# Mutating an antibody Fv against a cyanobacterial 2Fe-2S ferredoxin

Target, a 2Fe-2S ferredoxin from Cyanophyceae: MQSNSGIKVLICCNRTCRKSGSSRIFEIFKTNPIPEVEVIKVGCLGECGNGPMVLILPEEIWYWQVQPDEVSMIIQKHLRGHSPIKTMLYPKFHHN

Starting antibody Fv: VH: QVQLVQSGAEVKKPGSSVKVSCKASGGSFSLRLSHWVRQAPGQGLEYLGYILPRNDVTNYNEKFKGRVTITADKSTSTAYMELSSLRSEDTAVYYCARNAYLGTTGWLAYWGQGTMVTVSS VL: DVVMTQSPLSLPVTLGQPASISCRSSQSRVYSDGDYYLYWFQQRPGQSPRRLIYKASNRDSGVPDRFSGSGSGTDFTLKISRVEAEDVGVYYCMQVGRSHATFGQGTKLEIK

Here is the predicted structure of the unmutated complex.
């Protein structure tokens, strides 16, 4: 059962996303734990070919084509600093 | 346009359970949060929890943890809320709601018609 | 958990006059573009809630321009520039917290 409180970071780990580095992305999140943030491996998030996808709940912020070297920015600026990273937002679901 | 149609009114005895359905048409059912909110007669709105249907990720208001279960059936585009161990205080209209397709417009954009649940002995 | 406090709880207004409803949250969250996770809903008698305002100040499609939202930090306001009979109902603010949404107590707008 998943935790019923706090921020949830969903990382797409289907085959396509794994080939693009999502397993490494998950590892980086897990080795840098943040209070009240739960990191969850999930299957397909429904946006095939646009991965690796990272979805942050409850905000419903979608990041796309996330690379392992970008994860520290998500951790520091968004999750610790409360400032979503506009240049990484999935444009299909987010407009500036 | 998203439309949400809920199951009909229910009368239940204390100690039993109720399961309310919410069928969605239009929009992307699986990729957006589905929510449940209730309103006791003459009272304000009270949030129960959400589900992301694609991955069955849920979160519940702590007041209702242990009694509320939210599920989804992606094949029928239907969300469900089950409330167990009913008490008279659970008499309320139960609403489903959904987030907008664009994340920038956010939460609870579309609402169902509501389902009256009456708990009486 | 976030606590949302509305004022006033009852708001009798003369037709054609302005109305103002305040909402204070115990916490707030800001998007990088300055927006807030703060929403306003209208519930007419016998109807489901309807979203009026998203992200503190943005009117939903189909909401008349006499409705406006404003505010920053923890203090937010819904204004109706000229109240019409169809505006009768209960107005709720809501903020998305870390784990779930929290509604204010509601403000009942009535024509006096």
């Amino acid at each position: 059962m998943q935790s019923n409180s706090g921020i949830k970071v969903l990382i797409c780990c289907n085959r396509t996303c794994r080939k693009s580095g999502s397993s490494r992305i998950f590892e980086i999140f897990k080795t840098n734990p943040i209070p009240e943030v739960e990191v969850i491996k999930v299957g397909c998030l429904g946006e095939c070919g646009n991965g690796p996808m990272v979805l942050i709940l409850p905000e419903e912020i979608w990041y796309w084509q996330v690379q392992p070297d970008e994860v520290s920015m998500i951790i520091q600026k968004h999750l610790r600093g409360h400032s979503p990273i506009k240049t990484m937002l999935y444009p299909k679901f987010h407009h500036n | 346009q998203v439309q949400l149609v809920q199951s009909g009114a229910e009368v239940k005895k204390p100690g039993s359970s109720v399961k309310v359905s919410c069928k969605a048409s239009g929009g992307s059912f699986s990729l957006r949060l589905s929510h449940w909110v209730r309103q006791a007669p003459g009272q304000g709105l009270e949030y129960l929890g959400y589900i992301l249907p694609r991955n069955d990720v849920t979160n519940y208001n702590e007041k209702f943890k242990g009694r509320v279960t939210i599920t989804a059936d992606k094949s029928t585009s239907t969300a469900y809320m089950e409330l167990s161990s009913l008490r008279s205080e659970d008499t309320a209209v139960y609403y489903c709601a959904r987030n907008a397709y664009l994340g920038t417009t956010g939460w609870l954009a579309y609402w169902g018609q509501g389902t009256m649940v009456t708990v009486s002995s | 958990d976030v606590v949302m406090t509305q004022s006033p709880l009852s708001l009798p207004v003369t037709l054609g006059q302005p109305a103002s409803i305040s909402c204070r949250s115990s916490q707030s969250r800001v998007y990088s573009d300055g927006d807030y996770y703060l929403y306003w809903f209208q519930q007419r008698p016998g109807q489901s809630p309807r979203r009026l305002i998203y992200k503190a100040s943005n009117r939903d499609s189909g909401v008349p321009d006499r409705f406006s939202g404003s505010g920053s930090g923890t203090d937010f306001t819904l204004k109706i520039s000229r109240v019409e009979a169809e505006d009768v109902g209960v107005y709720y603010c809501m903020q998305v917290g870390r784990s779930h949404a929290t509604f204010g107590q509601g403000t009942k707008l009535e024509i006096k």

Binder residues carry the prefix H: for the heavy chain or L: for the light chain, and target residues have no prefix. Numbering is sequential along each chain. Every structure and outcome here is computed rather than measured, with each effect taken from a comparison of predicted interfaces.

In the starting model, H:L33, H:Y50, H:N99, H:W107, L:Y37 and L:V96 gather around the target stretch from L57 to E60. CDR-H2 also reaches K8, L10, V42, C44 and L45. H:R32 and CDR-H3 meet the C-terminal tail around F93 and H94, while L:R98 pairs with E36. Each variant is built on and compared with the baseline, the best design so far.

## 1. L:R98A

For binding to the target, L:R98A is predicted to be inconsequential. The CDR-L3 arginine rests against I7 and forms a salt bridge with E36, whereas alanine only grazes S5, G6, I7 and P58. The salt bridge seems to add little, perhaps because water solvates both charges about as well as they satisfy each other. The baseline stands.

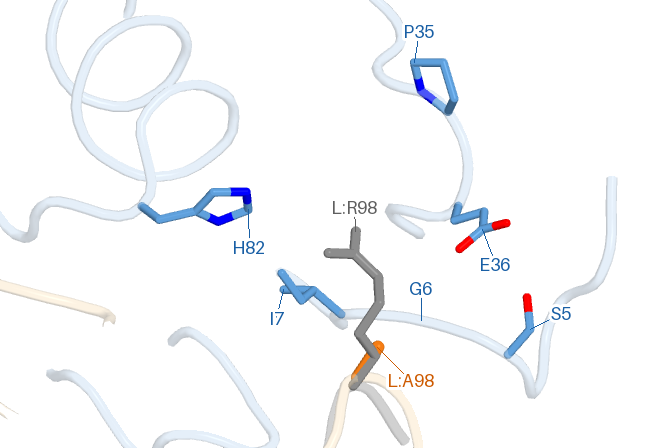
L:R98A near I7 and E36, with the old side chain gray, the new one orange and target residues blue. These views use one predicted model apiece and draw its polar contacts as dashes; the description keeps to bonds found in a majority of the models.

## 2. L:Y37V

The L:Y37V variant is expected to bind the target about the same. This CDR-L1 tyrosine lies against E59 and hydrogen-bonds to it, while the shorter valine makes no lasting target contact. The tyrosine therefore looks dispensable, but valine offers no advantage and is not kept.

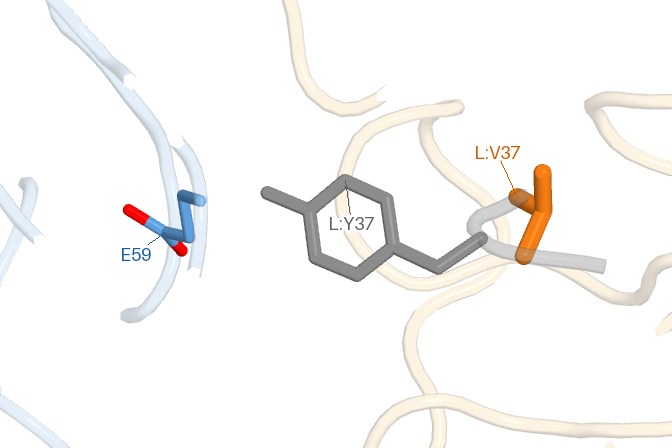
L:Y37V beside target residue E59.

## 3. H:T104Q

Following H:T104Q, the modelled complex shows essentially unchanged binding. Threonine in CDR-H3 sits against H94, which glutamine only brushes. Elsewhere, L:S99 picks up a contact with G6. These small changes may cancel, or neither may matter much. Threonine stays.

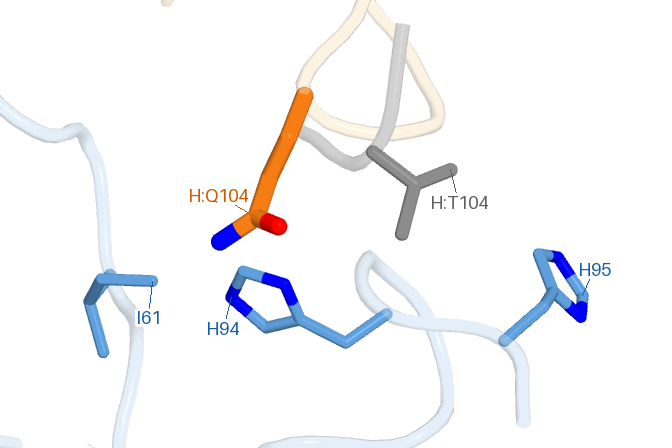
H:T104Q with target residues I61, H94 and H95.

## 4. H:Y50T and H:T104H

For predicted binding, combining H:Y50T with H:T104H is very harmful. In the baseline, H:Y50 in CDR-H2 covers L57 and H:T104 touches H94. The variant cannot be placed reliably on the target, so its contacts are unknown.

Losing an aromatic ring from a hydrophobic contact is a plausible cause, especially since H:T104 tolerates glutamine. Histidine is a different substitution, however, and neither mutation is tested alone. Both are dropped.

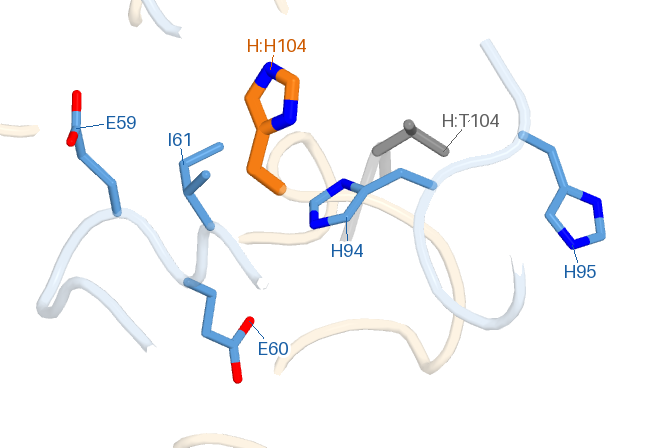
H:T104H with target residues E60, H94 and H95.

## 5. H:N55V

The H:N55V variant is predicted to bind the target better. The CDR-H2 asparagine contacts V42 and hydrogen-bonds to the backbone of C44. Valine gives up that bond and nestles against both V42 and L45. Elsewhere, H:L31 gains a contact with W62 and L:S32 loses one with P84.

A nonpolar side chain probably suits this patch because it covers two hydrophobic residues without the cost of stripping water from an amide. H:N55V enters the baseline.

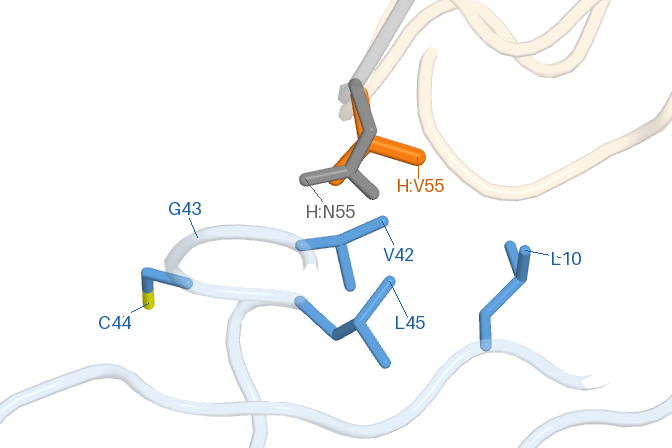
H:N55V among target residues V42, C44 and L45.

## 6. H:L102N

Following H:L102N, the complex shows improved binding in the model. Leucine in CDR-H3 leans on F93, whereas asparagine lies against H95 and hydrogen-bonds to its backbone. Its neighbors join in: H:G103 forms a backbone-to-backbone hydrogen bond with F93, H:T104 bonds to the H95 backbone, and H:R32 regains its starting contact with F93.

A loop tail has free backbone groups to offer, and the gain likely comes from pairing with them. H:L102N is carried forward.

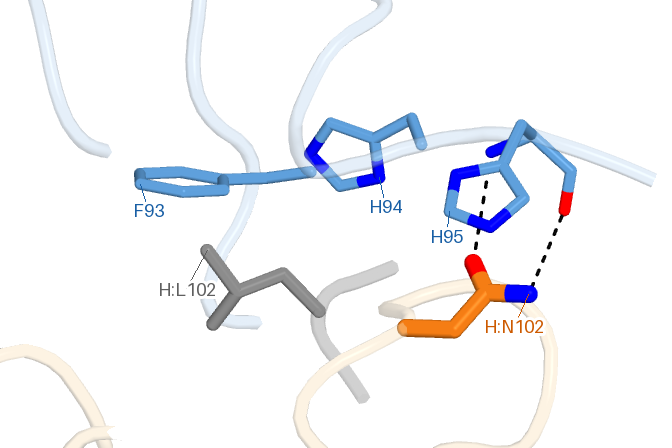
H:L102N near F93, H94 and H95, with the old binder laid onto the new pose.

## 7. H:D56G

For computed binding, H:D56G makes little difference. Neither aspartate nor glycine holds a consistent target contact at this CDR-H2 position, which fits the lack of effect from removing the charge. The baseline keeps aspartate.

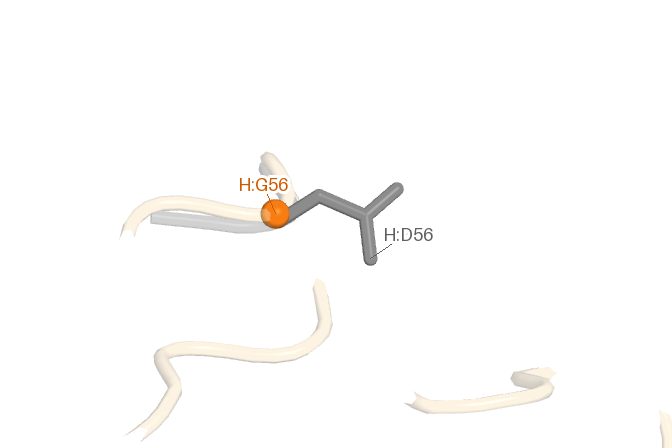
H:D56G, with no target residue close enough to be drawn.

## 8. H:L33K and H:V57F

The variant with H:L33K and H:V57F is expected to bind far worse. H:L33 in CDR-H1 fits against L57 and E60, with a backbone hydrogen bond to E60, and H:V57 in CDR-H2 lies over K8 and L10. The variant yields no trustworthy pose to compare with these contacts.

Lysine may bury a charge beside L57, phenylalanine may be too bulky for the valine's space, or both. Neither is kept.

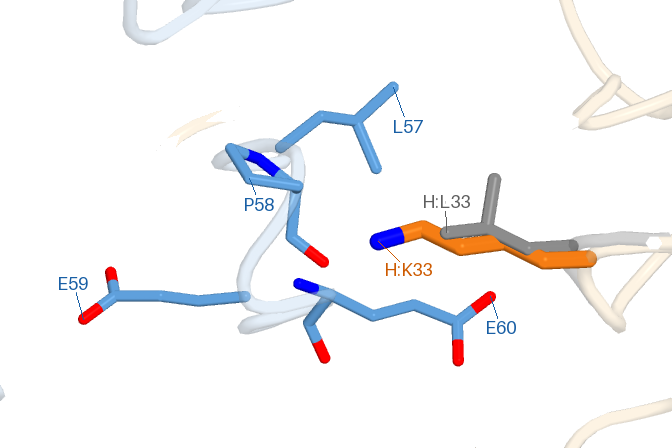
H:L33K near L57 and E60, with the variant laid onto the earlier design's pose.

## 9. H:R54I and L:Y37N

Following H:R54I and L:Y37N, the complex shows improved predicted binding. The CDR-H2 arginine touches C44 and L45 and hydrogen-bonds to the C44 backbone, while isoleucine retains only the L45 contact. In CDR-L1, the tyrosine's packing against E59 dwindles to a glancing touch from asparagine.

The contacts alone do not explain the gain. Isoleucine may cover L45 at a lower desolvation cost, echoing H:N55V, but the two mutations cannot be credited separately. Both enter the baseline.

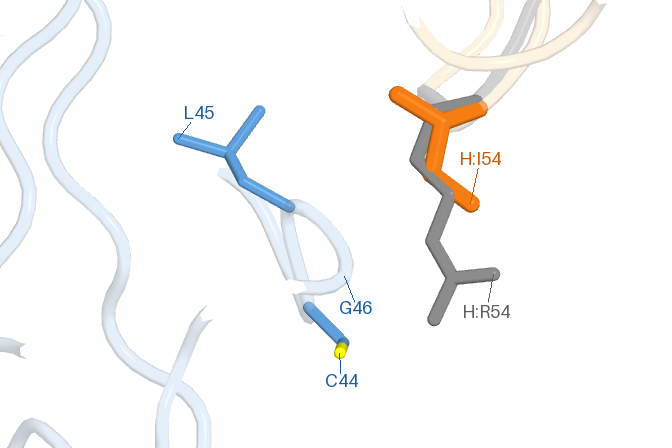
H:R54I beside target residues C44, L45 and G46.

## 10. H:L33K and L:R98W

For binding to the target, H:L33K with L:R98W is predicted to be severely harmful. The mutations replace the leucine that meets L57 and E60 and the arginine that pairs with E36, and no dependable arrangement of the complex emerges.

H:L33K now appears in two large losses with different partners, making it the likelier culprit. Still, the earlier tolerance of L:R98A does not show that a bulky tryptophan fits there. The baseline is unchanged.

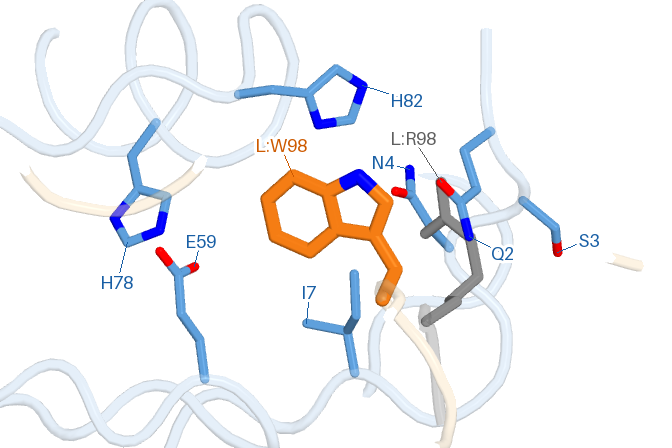
L:R98W with target residues including N4, I7 and H82.

## 11. H:R32F

The H:R32F variant is modelled to bind the target worse. Arginine in CDR-H1 lies against F93. Phenylalanine touches both F93 and E60, and H:L31 also reaches F93. Meanwhile, H:Y101 loses F93, H:N102 no longer packs against H95, and H:T104 loses its bond to the H95 backbone.

The extra local packing appears to come at the expense of CDR-H3's hold on the tail. Arginine stays.

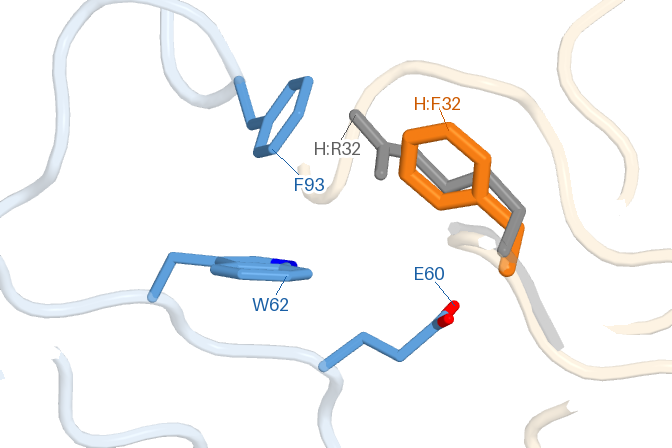
H:R32F with target residues E60, W62 and F93.

## 12. L:S32T

Following L:S32T, predicted binding is about the same. The CDR-L1 serine contacts S83, whereas threonine only skims H82, and neighboring L:D33 stops packing against K86. This part of the interface seems to tolerate small rearrangements. The mutation is not retained.

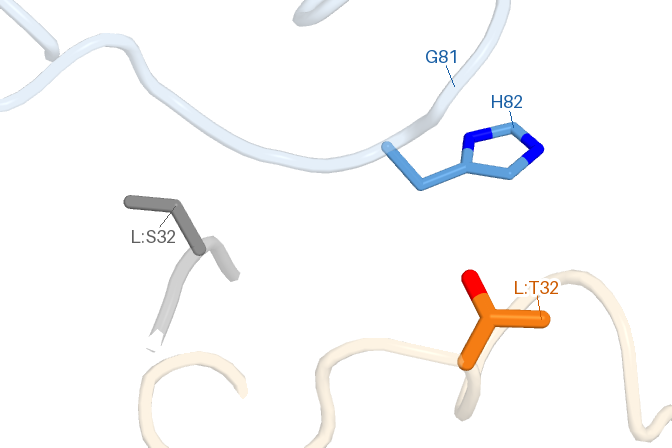
L:S32T near G81 and H82, with the old binder laid onto the new pose.

## 13. H:T58Q

For modelled binding, H:T58Q is inconsequential. The CDR-H2 threonine hardly reaches Q2 and K8, while the longer glutamine rests on Q2 and hydrogen-bonds to it. The target's N-terminus is probably mobile, so holding it may cost about as much as the bond returns. The baseline keeps threonine.

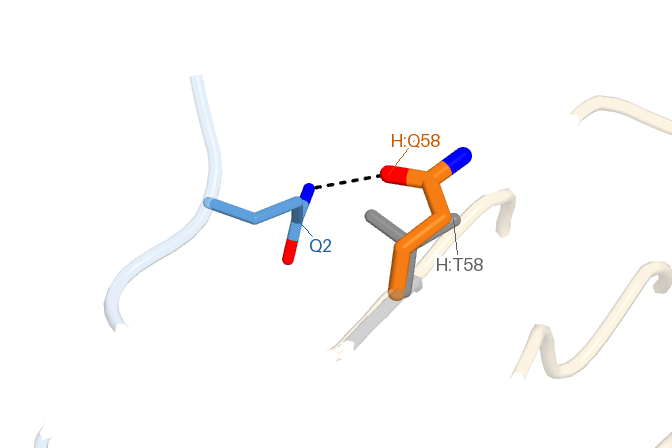
H:T58Q beside target residue Q2.

## 14. H:I54R and H:N102S

The variant with H:I54R and H:N102S is predicted to bind far worse. The restored arginine keeps the L45 contact and recovers its contact and backbone hydrogen bond with C44. Serine loses the asparagine's packing and hydrogen bond at H95 and only grazes F93. L:D33 also loses its packing against K86.

Serine may be too short to reach the H95 backbone, and arginine returns a charge to a hydrophobic patch. Their shares of the loss are unresolved, and both are discarded.

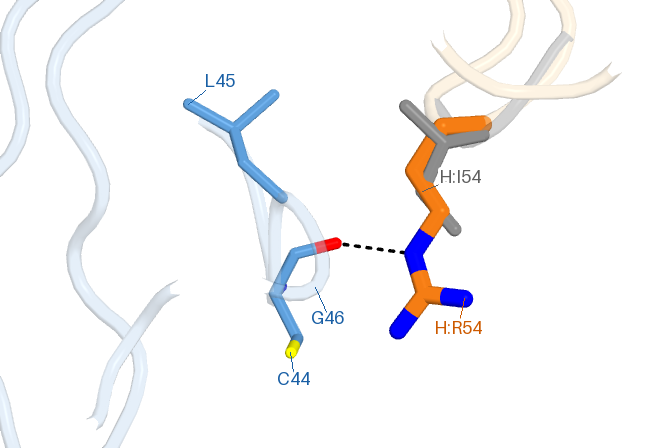
H:I54R beside target residues C44, L45 and G46.

## 15. L:Y31Q

Following L:Y31Q, the computed complex shows much the same binding. The CDR-L1 tyrosine lies against E59 and P84. Glutamine keeps the P84 contact and hydrogen-bonds to E59, apparently an even trade. The baseline stands.

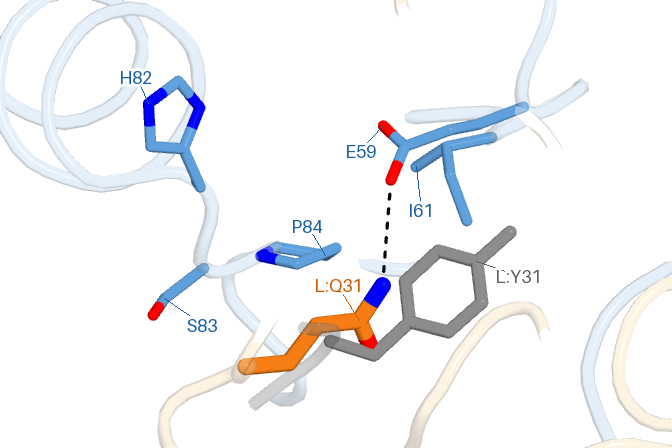
L:Y31Q with target residues including E59 and P84.

## Final design

The best design overall carries H:R54I, H:N55V, H:L102N and L:Y37N. It is predicted to bind far better than the start, and its interface is modelled with confidence.

Final sequence: VH: QVQLVQSGAEVKKPGSSVKVSCKASGGSFSLRLSHWVRQAPGQGLEYLGYILPIVDVTNYNEKFKGRVTITADKSTSTAYMELSSLRSEDTAVYYCARNAYNGTTGWLAYWGQGTMVTVSS VL: DVVMTQSPLSLPVTLGQPASISCRSSQSRVYSDGDYNLYWFQQRPGQSPRRLIYKASNRDSGVPDRFSGSGSGTDFTLKISRVEAEDVGVYYCMQVGRSHATFGQGTKLEIK

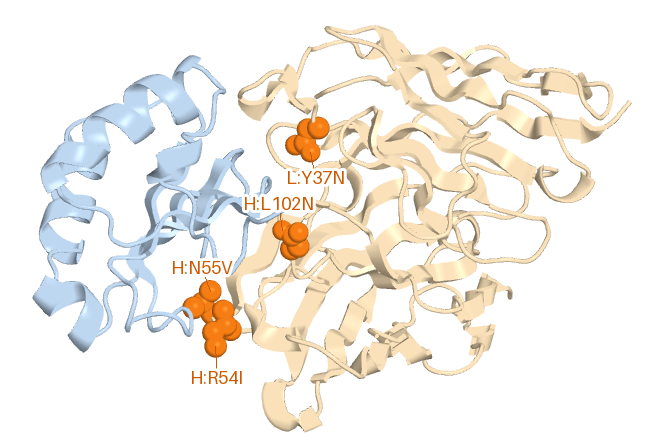
The whole final complex, with the target pale blue, the binder pale orange and side chains that differ from the start as orange spheres.

## What this target wants from a binder

The predictions favor an interface carried mainly by the heavy chain. At its center, H:L33 and H:Y50 supply aliphatic and aromatic cover for L57, supported by the untested H:W107 at P58 and H:N99 at E60. The V42 and L45 patch favors branched nonpolar side chains over hydrogen bonds to C44. That preference is shown directly for H:V55, and for H:I54 only in paired mutations.

At the tail, the models favor hydrogen bonds to the target backbone, made by asparagine at H:102 together with H:G103 and H:T104. Arginine is preferred to phenylalanine at H:32, beside F93.

The predictions argue against lysine at H:33 and, less certainly, against shrinking H:Y50 or H:N102 or enlarging H:V57, all of which are tested only in pairs. Single mutations at L:31, L:32, L:37, L:98, H:56 and H:58 change little. An added contact offers no assured gain in predicted binding, and one that loosens CDR-H3 from the tail is best avoided.